# Side-chain swaps in a minibinder against a Rhizobium 2'-5' RNA ligase family protein

The target was a 2'-5' RNA ligase family protein from an unclassified Rhizobium.

Target sequence: MILTARLPEQDLAFFDGLRRIHFPPGRNHVTAHLTVFYRVSDWHLSTIHQLLEVVASSHSPMQASTTGIWHLGSGVAFTLDSPELERIRGVLREKFEPWLSPEDKQGWRPHITIQNGADRARVAASYAAVTAAFQPRLLSITGLDLWTYRGGPWRAEGSFAFSDNDHLGTVGST

Starting binder sequence: MTAEEEALELIRELVEAIAAGDRERAEAAARRLVWMGDLDRVRAVMRRYLAESGFSREEARRIFERASEALDREDAEIEYD

In silico complex, binder last:
Amino acid sequence: MILTARLPEQDLAFFDGLRRIHFPPGRNHVTAHLTVFYRVSDWHLSTIHQLLEVVASSHSPMQASTTGIWHLGSGVAFTLDSPELERIRGVLREKFEPWLSPEDKQGWRPHITIQNGADRARVAASYAAVTAAFQPRLLSITGLDLWTYRGGPWRAEGSFAFSDNDHLGTVGST
Amino acid sequence: MTAEEEALELIRELVEAIAAGDRERAEAAARRLVWMGDLDRVRAVMRRYLAESGFSREEARRIFERASEALDREDAEIEYD
């Protein structure tokens, strides 16, 4: 299973626009996303679902900001900073530890991919253009989404909104 | 469908592909199983499946070894974006 942080459609629209430009033809199969864990055990779905319900209900919507451009080997991503999301991920990592892949137990570098599966010349051109246009963006994080993945389309397994009940007159509701 | 039920469907596909010498089909099934995580549990389910499948002990051992190699290869080749 994959766990992602939920962003509002208006925040995702910017990155989805860049995915349409920069992904090679026929390679853009998913919308823009912020991955929290890449491979959580499918064998513990019920327990993971219950833990996500508890953790999400105890947190308010939060912010992230884009911090730069990351040159992937075959693509380009935006790097993010979100201290509160990093803290939540740390809590989930401790709860999920025996069910995480080795890669998910290591240091986390939050990012939103806007190109992958591209040749070297295409990556260099995209990296230069996106870097030249870069300005820090403020993003909202409104929940967590859980997906099943088998190398194909993502299947929704759960959606876990952060609670507005602890919200004290901050960013407008979404 | 439970994780065990999904694994059994993919294990059947993997075993059938190996028995038929269909490498491409075997790789596709193995790739799907790897994304479930917990490959030791996948192997445990596969051992039970092969014990009930009517293969000879030698053929079941050979299929298990080749399936395990396919799982290990696909696990090592996973790319995270």

All structures were predicted, and every binding outcome was computed from them rather than measured.

## A7->V + V34->D

Swapping in A7->V + V34->D left a far weaker predicted binder than the starting design, which remained the baseline. Binder A7 had packed against target W43, and the V34 backbone had hydrogen-bonded to target R39. The variant could not be placed reliably. Valine may have crowded W43, or aspartate may have disturbed the second helix.

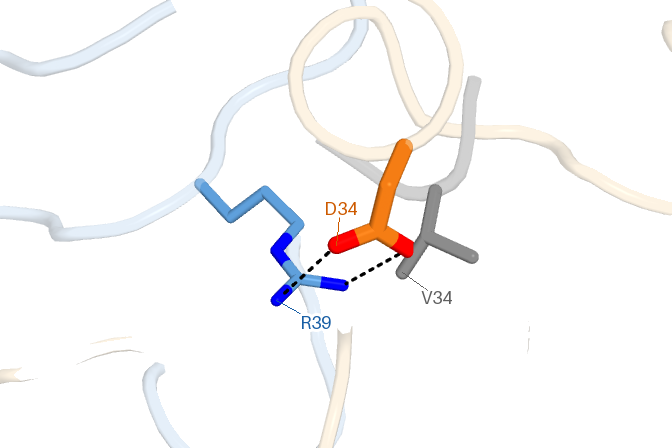
V34->D beside target R39, with the old side chain in gray, the new one in orange and target residues in blue. Throughout, dashed lines are the polar contacts of just the one model drawn; the text follows the consensus of the predictions, so the two can differ.

## E4->W + I78->D

Computed for E4->W + I78->D: much weaker binding, with no dependable model of the complex. Binder E4 had only grazed target W43, while I78 lay against target R39. Although aspartate complements arginine in charge, it may have been a poor substitute for that nonpolar packing. The bulky tryptophan could also have been responsible.

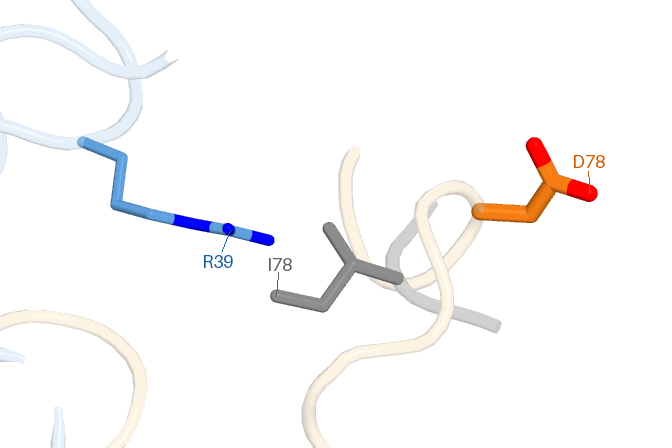
I78->D with target R39.

## R41->S + Y80->N

R41->S + Y80->N seemed to diminish predicted affinity. Serine still packed against target W43, as arginine had. In the binder's tail, Y80 had touched target Y38 and E103, but asparagine retained only Y38. Losing the long aromatic side chain was a plausible cause, though the swaps were not tested separately.

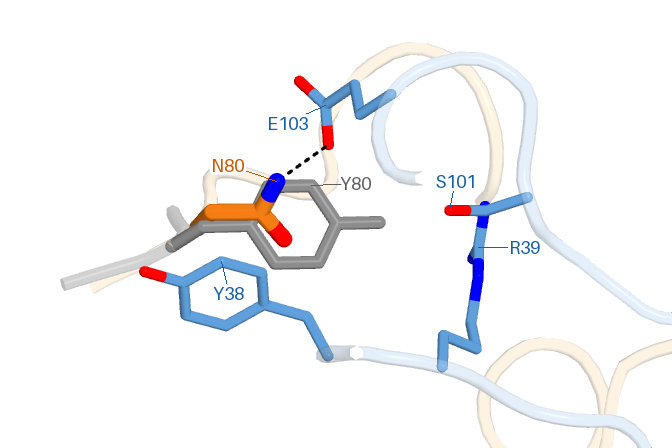
Y80->N with target Y38, R39, S101 and E103.

## A3->G + E6->K

Swapping in A3->G + E6->K gave a weaker predicted binder. Binder E6 had formed salt bridges with target R150 and R155 while sitting near the like-charged target D42. Lysine paired with D42 instead, apparently a poor trade. Glycine largely gave up the packing of A3 on target W43. Binder M36 also lost contact with R150, while W35 gained a backbone hydrogen bond to target M1.

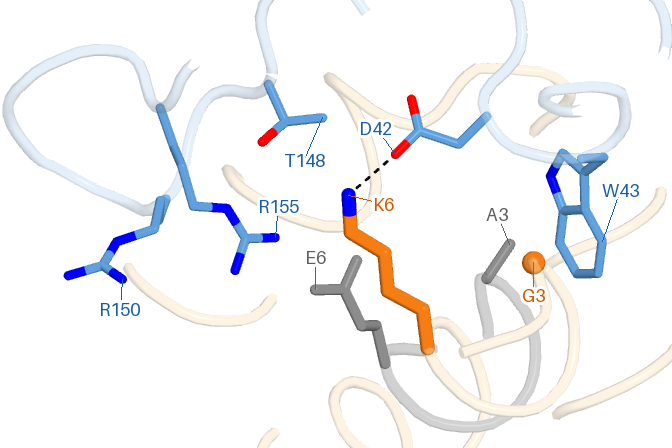
A3->G + E6->K with target D42, W43, T148, R150 and R155.

## E4->F + M36->R

Computed for E4->F + M36->R: far weaker binding, and no trustworthy placement on the target. Binder M36, at the end of the second helix, had shared a backbone hydrogen bond with target D42 and packed against D42, W43 and R150. Arginine may have been repelled by R150, although a large ring at the peripheral position 4 was another possible cause.

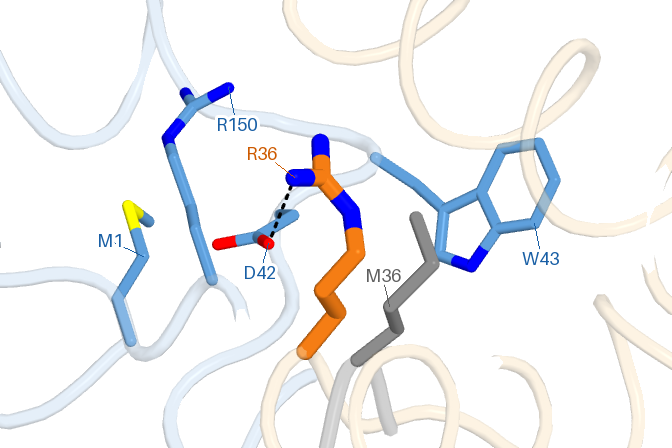
M36->R with target M1, D42, W43 and R150.

## A7->P + Y80->R

A7->P + Y80->R seemed to diminish predicted affinity sharply, leaving the bound arrangement uncertain. Proline probably distorted the binder's first helix where A7 met target W43. Arginine removed the ring that had rested on target Y38 and E103, and probably brought positive charge close to target R39.

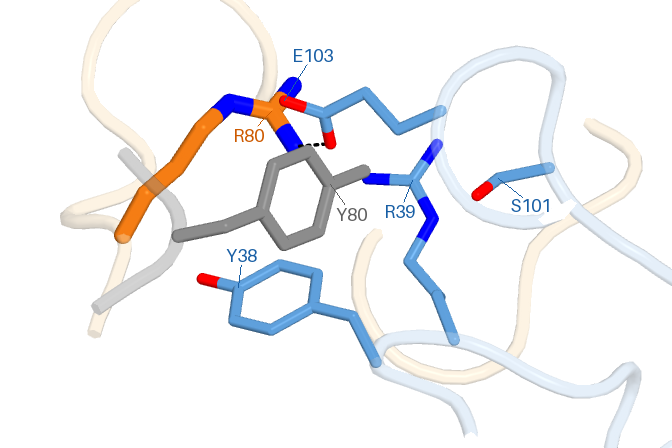
Y80->R with target Y38, R39, S101 and E103.

## R32->Q + I78->V

Swapping in R32->Q + I78->V left an about equally good predicted binder, and the baseline was kept. Glutamine packed on target R150 as arginine had, suggesting that this contact needed no charge. The shorter valine scarcely reached target R39. Binder V34 lost its backbone hydrogen bond to R39, while binder D38 gained contact with target W43.

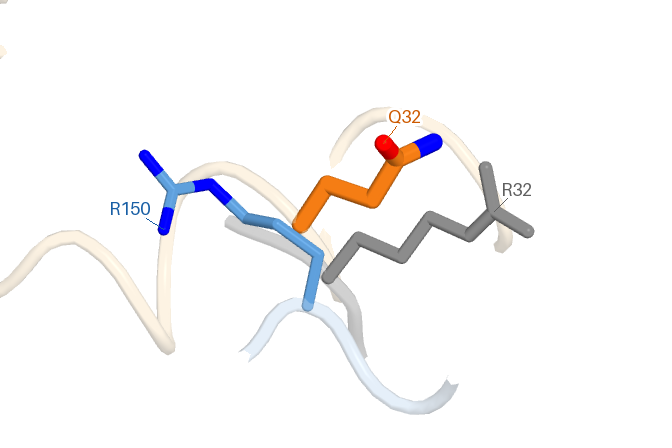
R32->Q with target R150.

## W35->I + V42->L

Computed for W35->I + V42->L: much weaker binding, without a credible complex. Binder W35 had packed against target R39 and Y149, partners well suited to a broad aromatic ring that isoleucine could not mimic. Binder V42, in the third helix, had touched target W43, where leucine may have been too large.

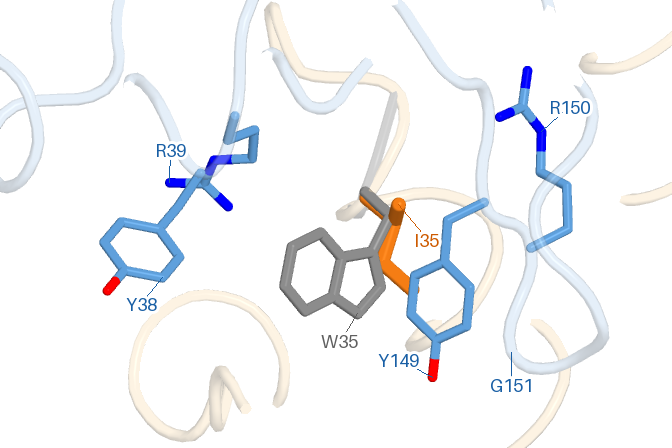
W35->I with target Y38, R39, Y149, R150 and G151.

## G37->R + R41->L

G37->R + R41->L seemed to diminish predicted affinity greatly, and no reliable binding mode emerged. Binder G37, in the loop after the second helix, had hydrogen-bonded through its backbone to target W43, against which R41 also packed. The loop may have needed glycine's small size and conformational freedom, though leucine's share of the loss was unknown.

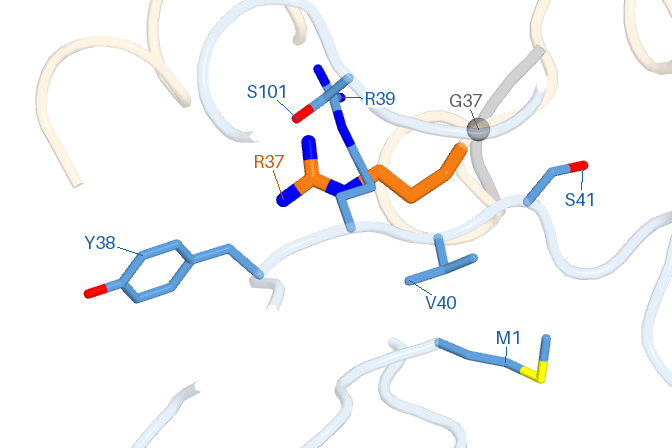
G37->R, with the variant laid onto the earlier design's pose, beside target M1, Y38, R39, V40, S41 and S101.

## R41->A + V42->T

Swapping in R41->A + V42->T produced a stronger predicted binder, which became the baseline. Alanine preserved the packing on target W43, whereas threonine touched it only lightly compared with valine. These contacts did not explain the gain. Alanine's helix preference or the removal of a long, flexible side chain may have helped.

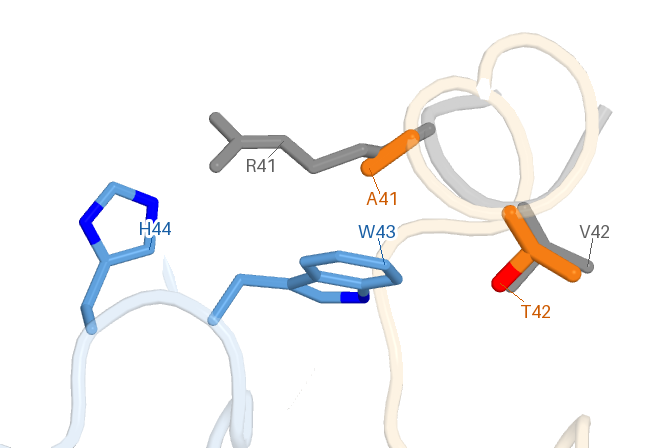
R41->A + V42->T with target W43 and H44.

## M36->K + T42->F

Computed for M36->K + T42->F: far weaker binding than the new baseline, with the binder's position unresolved. Lysine, like arginine earlier, put a positive charge where methionine had packed against target D42, W43 and R150. Phenylalanine may also have overfilled the space where binder T42 had just brushed W43.

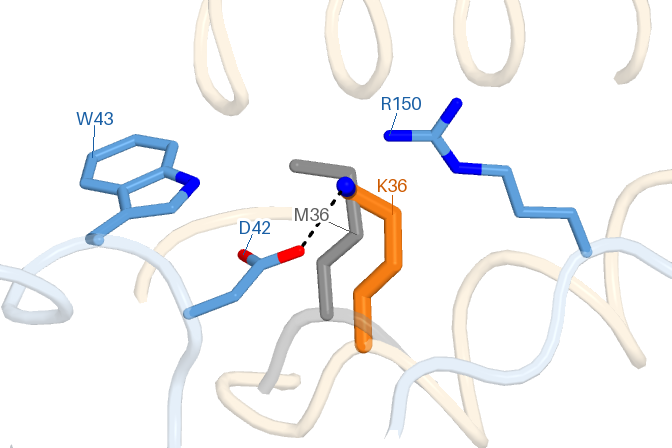
M36->K with target D42, W43 and R150.

## M36->V + D75->S

M36->V + D75->S seemed to diminish predicted affinity severely, and the complex could not be modelled with confidence. Serine could not maintain the salt bridge from D75, in the binder's fourth helix, to target R39. Valine, which branches near the backbone, may also have disturbed the hydrogen bond that M36 had shared with target D42.

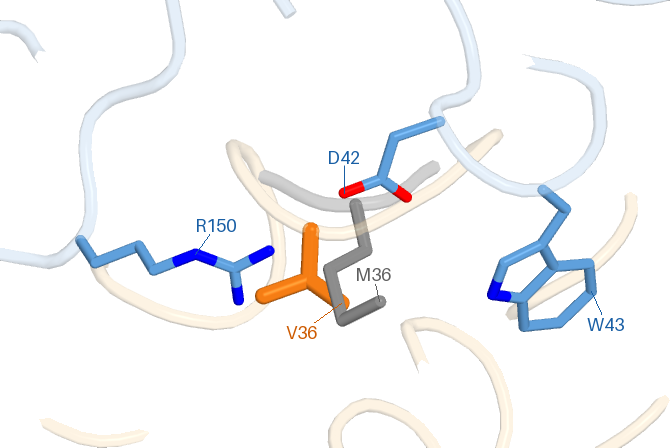
M36->V with target D42, W43 and R150.

## V34->Q + T42->I

Swapping in V34->Q + T42->I left a far weaker predicted binder with no well-defined placement. Binder V34 had bonded to target R39 through its backbone, so any harm from glutamine was probably indirect, perhaps through helix packing. Isoleucine enlarged T42 beside target W43. Like leucine and phenylalanine there, it accompanied a large loss, though always with a second swap.

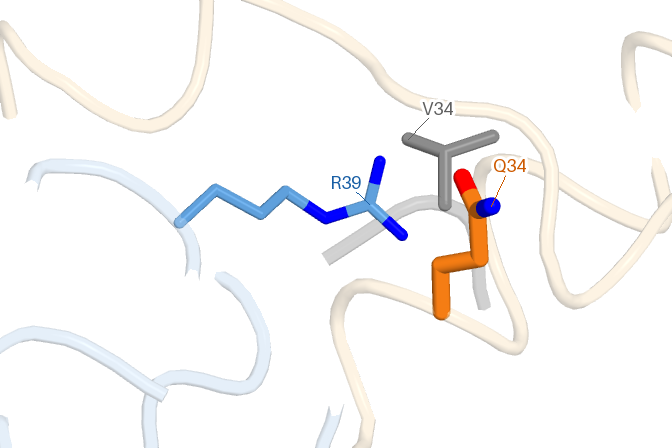
V34->Q with target R39.

## A41->R + Y80->I

Computed for A41->R + Y80->I: much weaker binding. The restored arginine packed on target W43 and added a hydrogen bond to target H44. In this baseline, binder Y80 had packed on target Y38 and E103 and hydrogen-bonded to R39, but isoleucine kept only Y38. Binder E4 gained contact with W43 as M36 lost it. The result again suggested a need for tyrosine, although the arginine may have contributed.

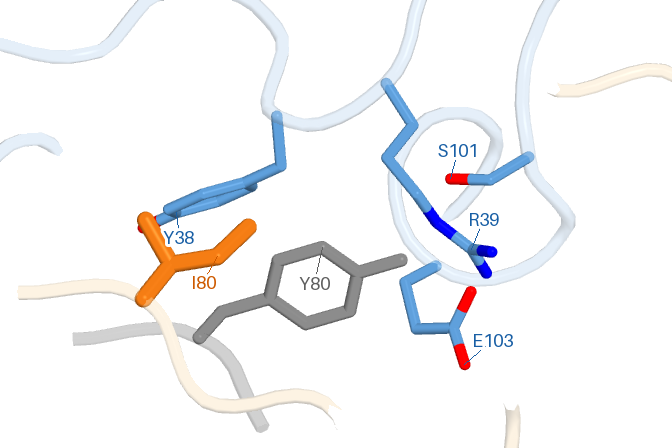
Y80->I with target Y38, R39, S101 and E103.

## A3->M + M36->A

A3->M + M36->A seemed to leave predicted affinity roughly intact, and the baseline was unchanged. Alanine 36 kept the backbone hydrogen bond and packing with target D42 but lost W43 and R150. Methionine 3 left W43, kept D42, reached target M1, L45 and T148, and hydrogen-bonded through its backbone to R150. Binder E4 and I11 picked up W43 and W35 bonded to M1, while G37 lost its bond to W43. Gains may have offset losses.

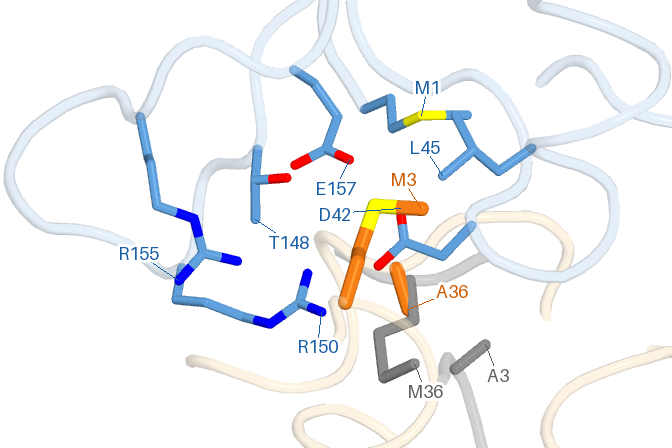
A3->M + M36->A with target M1, D42, L45, T148, R150, R155 and E157.

## L10->Y + D81->F

Swapping in L10->Y + D81->F gave a stronger predicted binder, and both swaps entered the baseline. Binder L10 had made no consistent target contact, whereas tyrosine packed on target R150. The terminal D81 had offered a backbone hydrogen bond to target Y38; phenylalanine instead settled against target I2, V30, Y149 and W154, a nonpolar patch suited to its ring. Binder W35 also gained I2, amid smaller shifts around target D42, W43 and R150. Either new ring could have driven the gain.

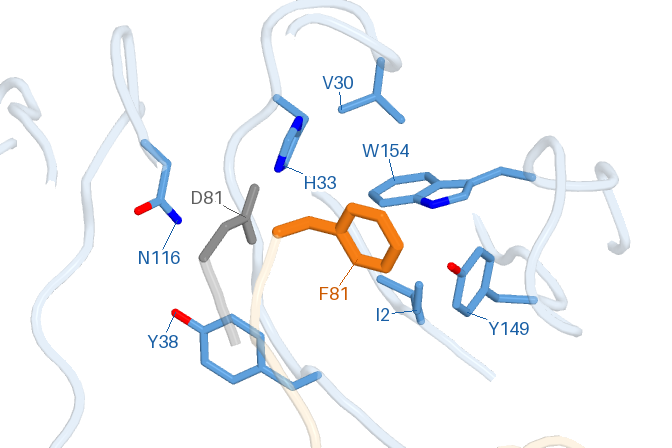
D81->F with target I2, V30, H33, Y38, N116, Y149 and W154.

## R32->A + A76->R

Computed for R32->A + A76->R: tighter binding, so both swaps were carried forward. Alanine still packed on target R150, and binder position 76 had no lasting target contact before or after. The contacts thus offered no clear explanation. Relief of repulsion from R150 was possible, but glutamine had also removed that charge, alongside I78->V, without a net gain.

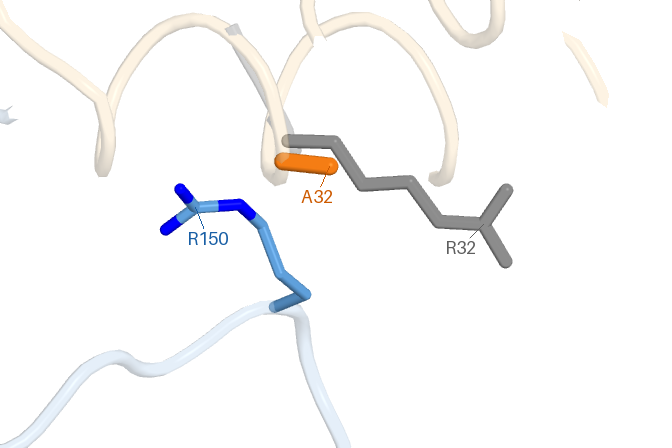
R32->A with target R150.

## Final design and interface requirements

The best design carried L10->Y + R32->A + R41->A + V42->T + A76->R + D81->F. It was predicted to bind far better than the starting design, with a confidently modelled interface.

Final binder sequence: MTAEEEALEYIRELVEAIAAGDRERAEAAARALVWMGDLDATRAVMRRYLAESGFSREEARRIFERASEALDREDREIEYF

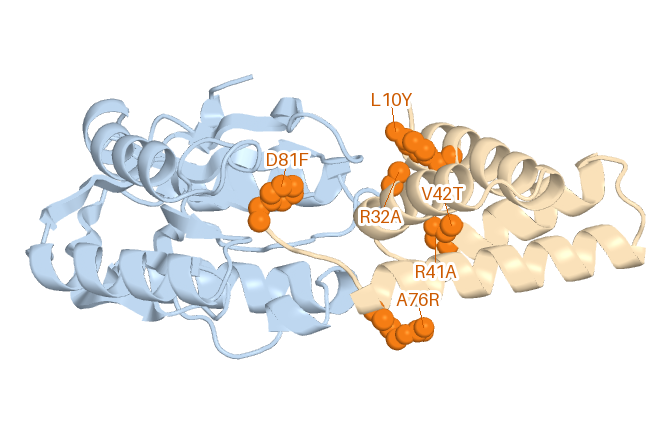
The final complex, with the target in pale blue, the binder in pale orange and side chains that differ from the start as orange spheres.

Because swaps came in pairs, preferences at single positions remained inferences. Around target W43, the predictions favored mostly small side chains: binder A3, A7, A41 and V45, with T42 nearby and G37 supplying a backbone hydrogen bond. Binder M36 held target D42 through its backbone, and alanine was tolerated there alongside A3->M. At target R150, the favored combination was an acidic E6, an aromatic Y10 and a small, neutral A32.

Target R39 was met by the W35 ring, the nonpolar I78, a salt bridge from D75 and the V34 backbone. In the binder's tail, the predictions favored aromatic residues, with Y80 packing on target Y38 and hydrogen-bonding to R39 and E103, and F81 covering target I2, V30, Y149 and W154.

The predictions disfavored variants with positive charge at binder positions 6, 36 or 37, large rings at 4, valine or proline at 7, polar residues at 34, or anything larger than valine at 42. They also disfavored variants that gave up W35, D75 or Y80, or placed aspartate at 78.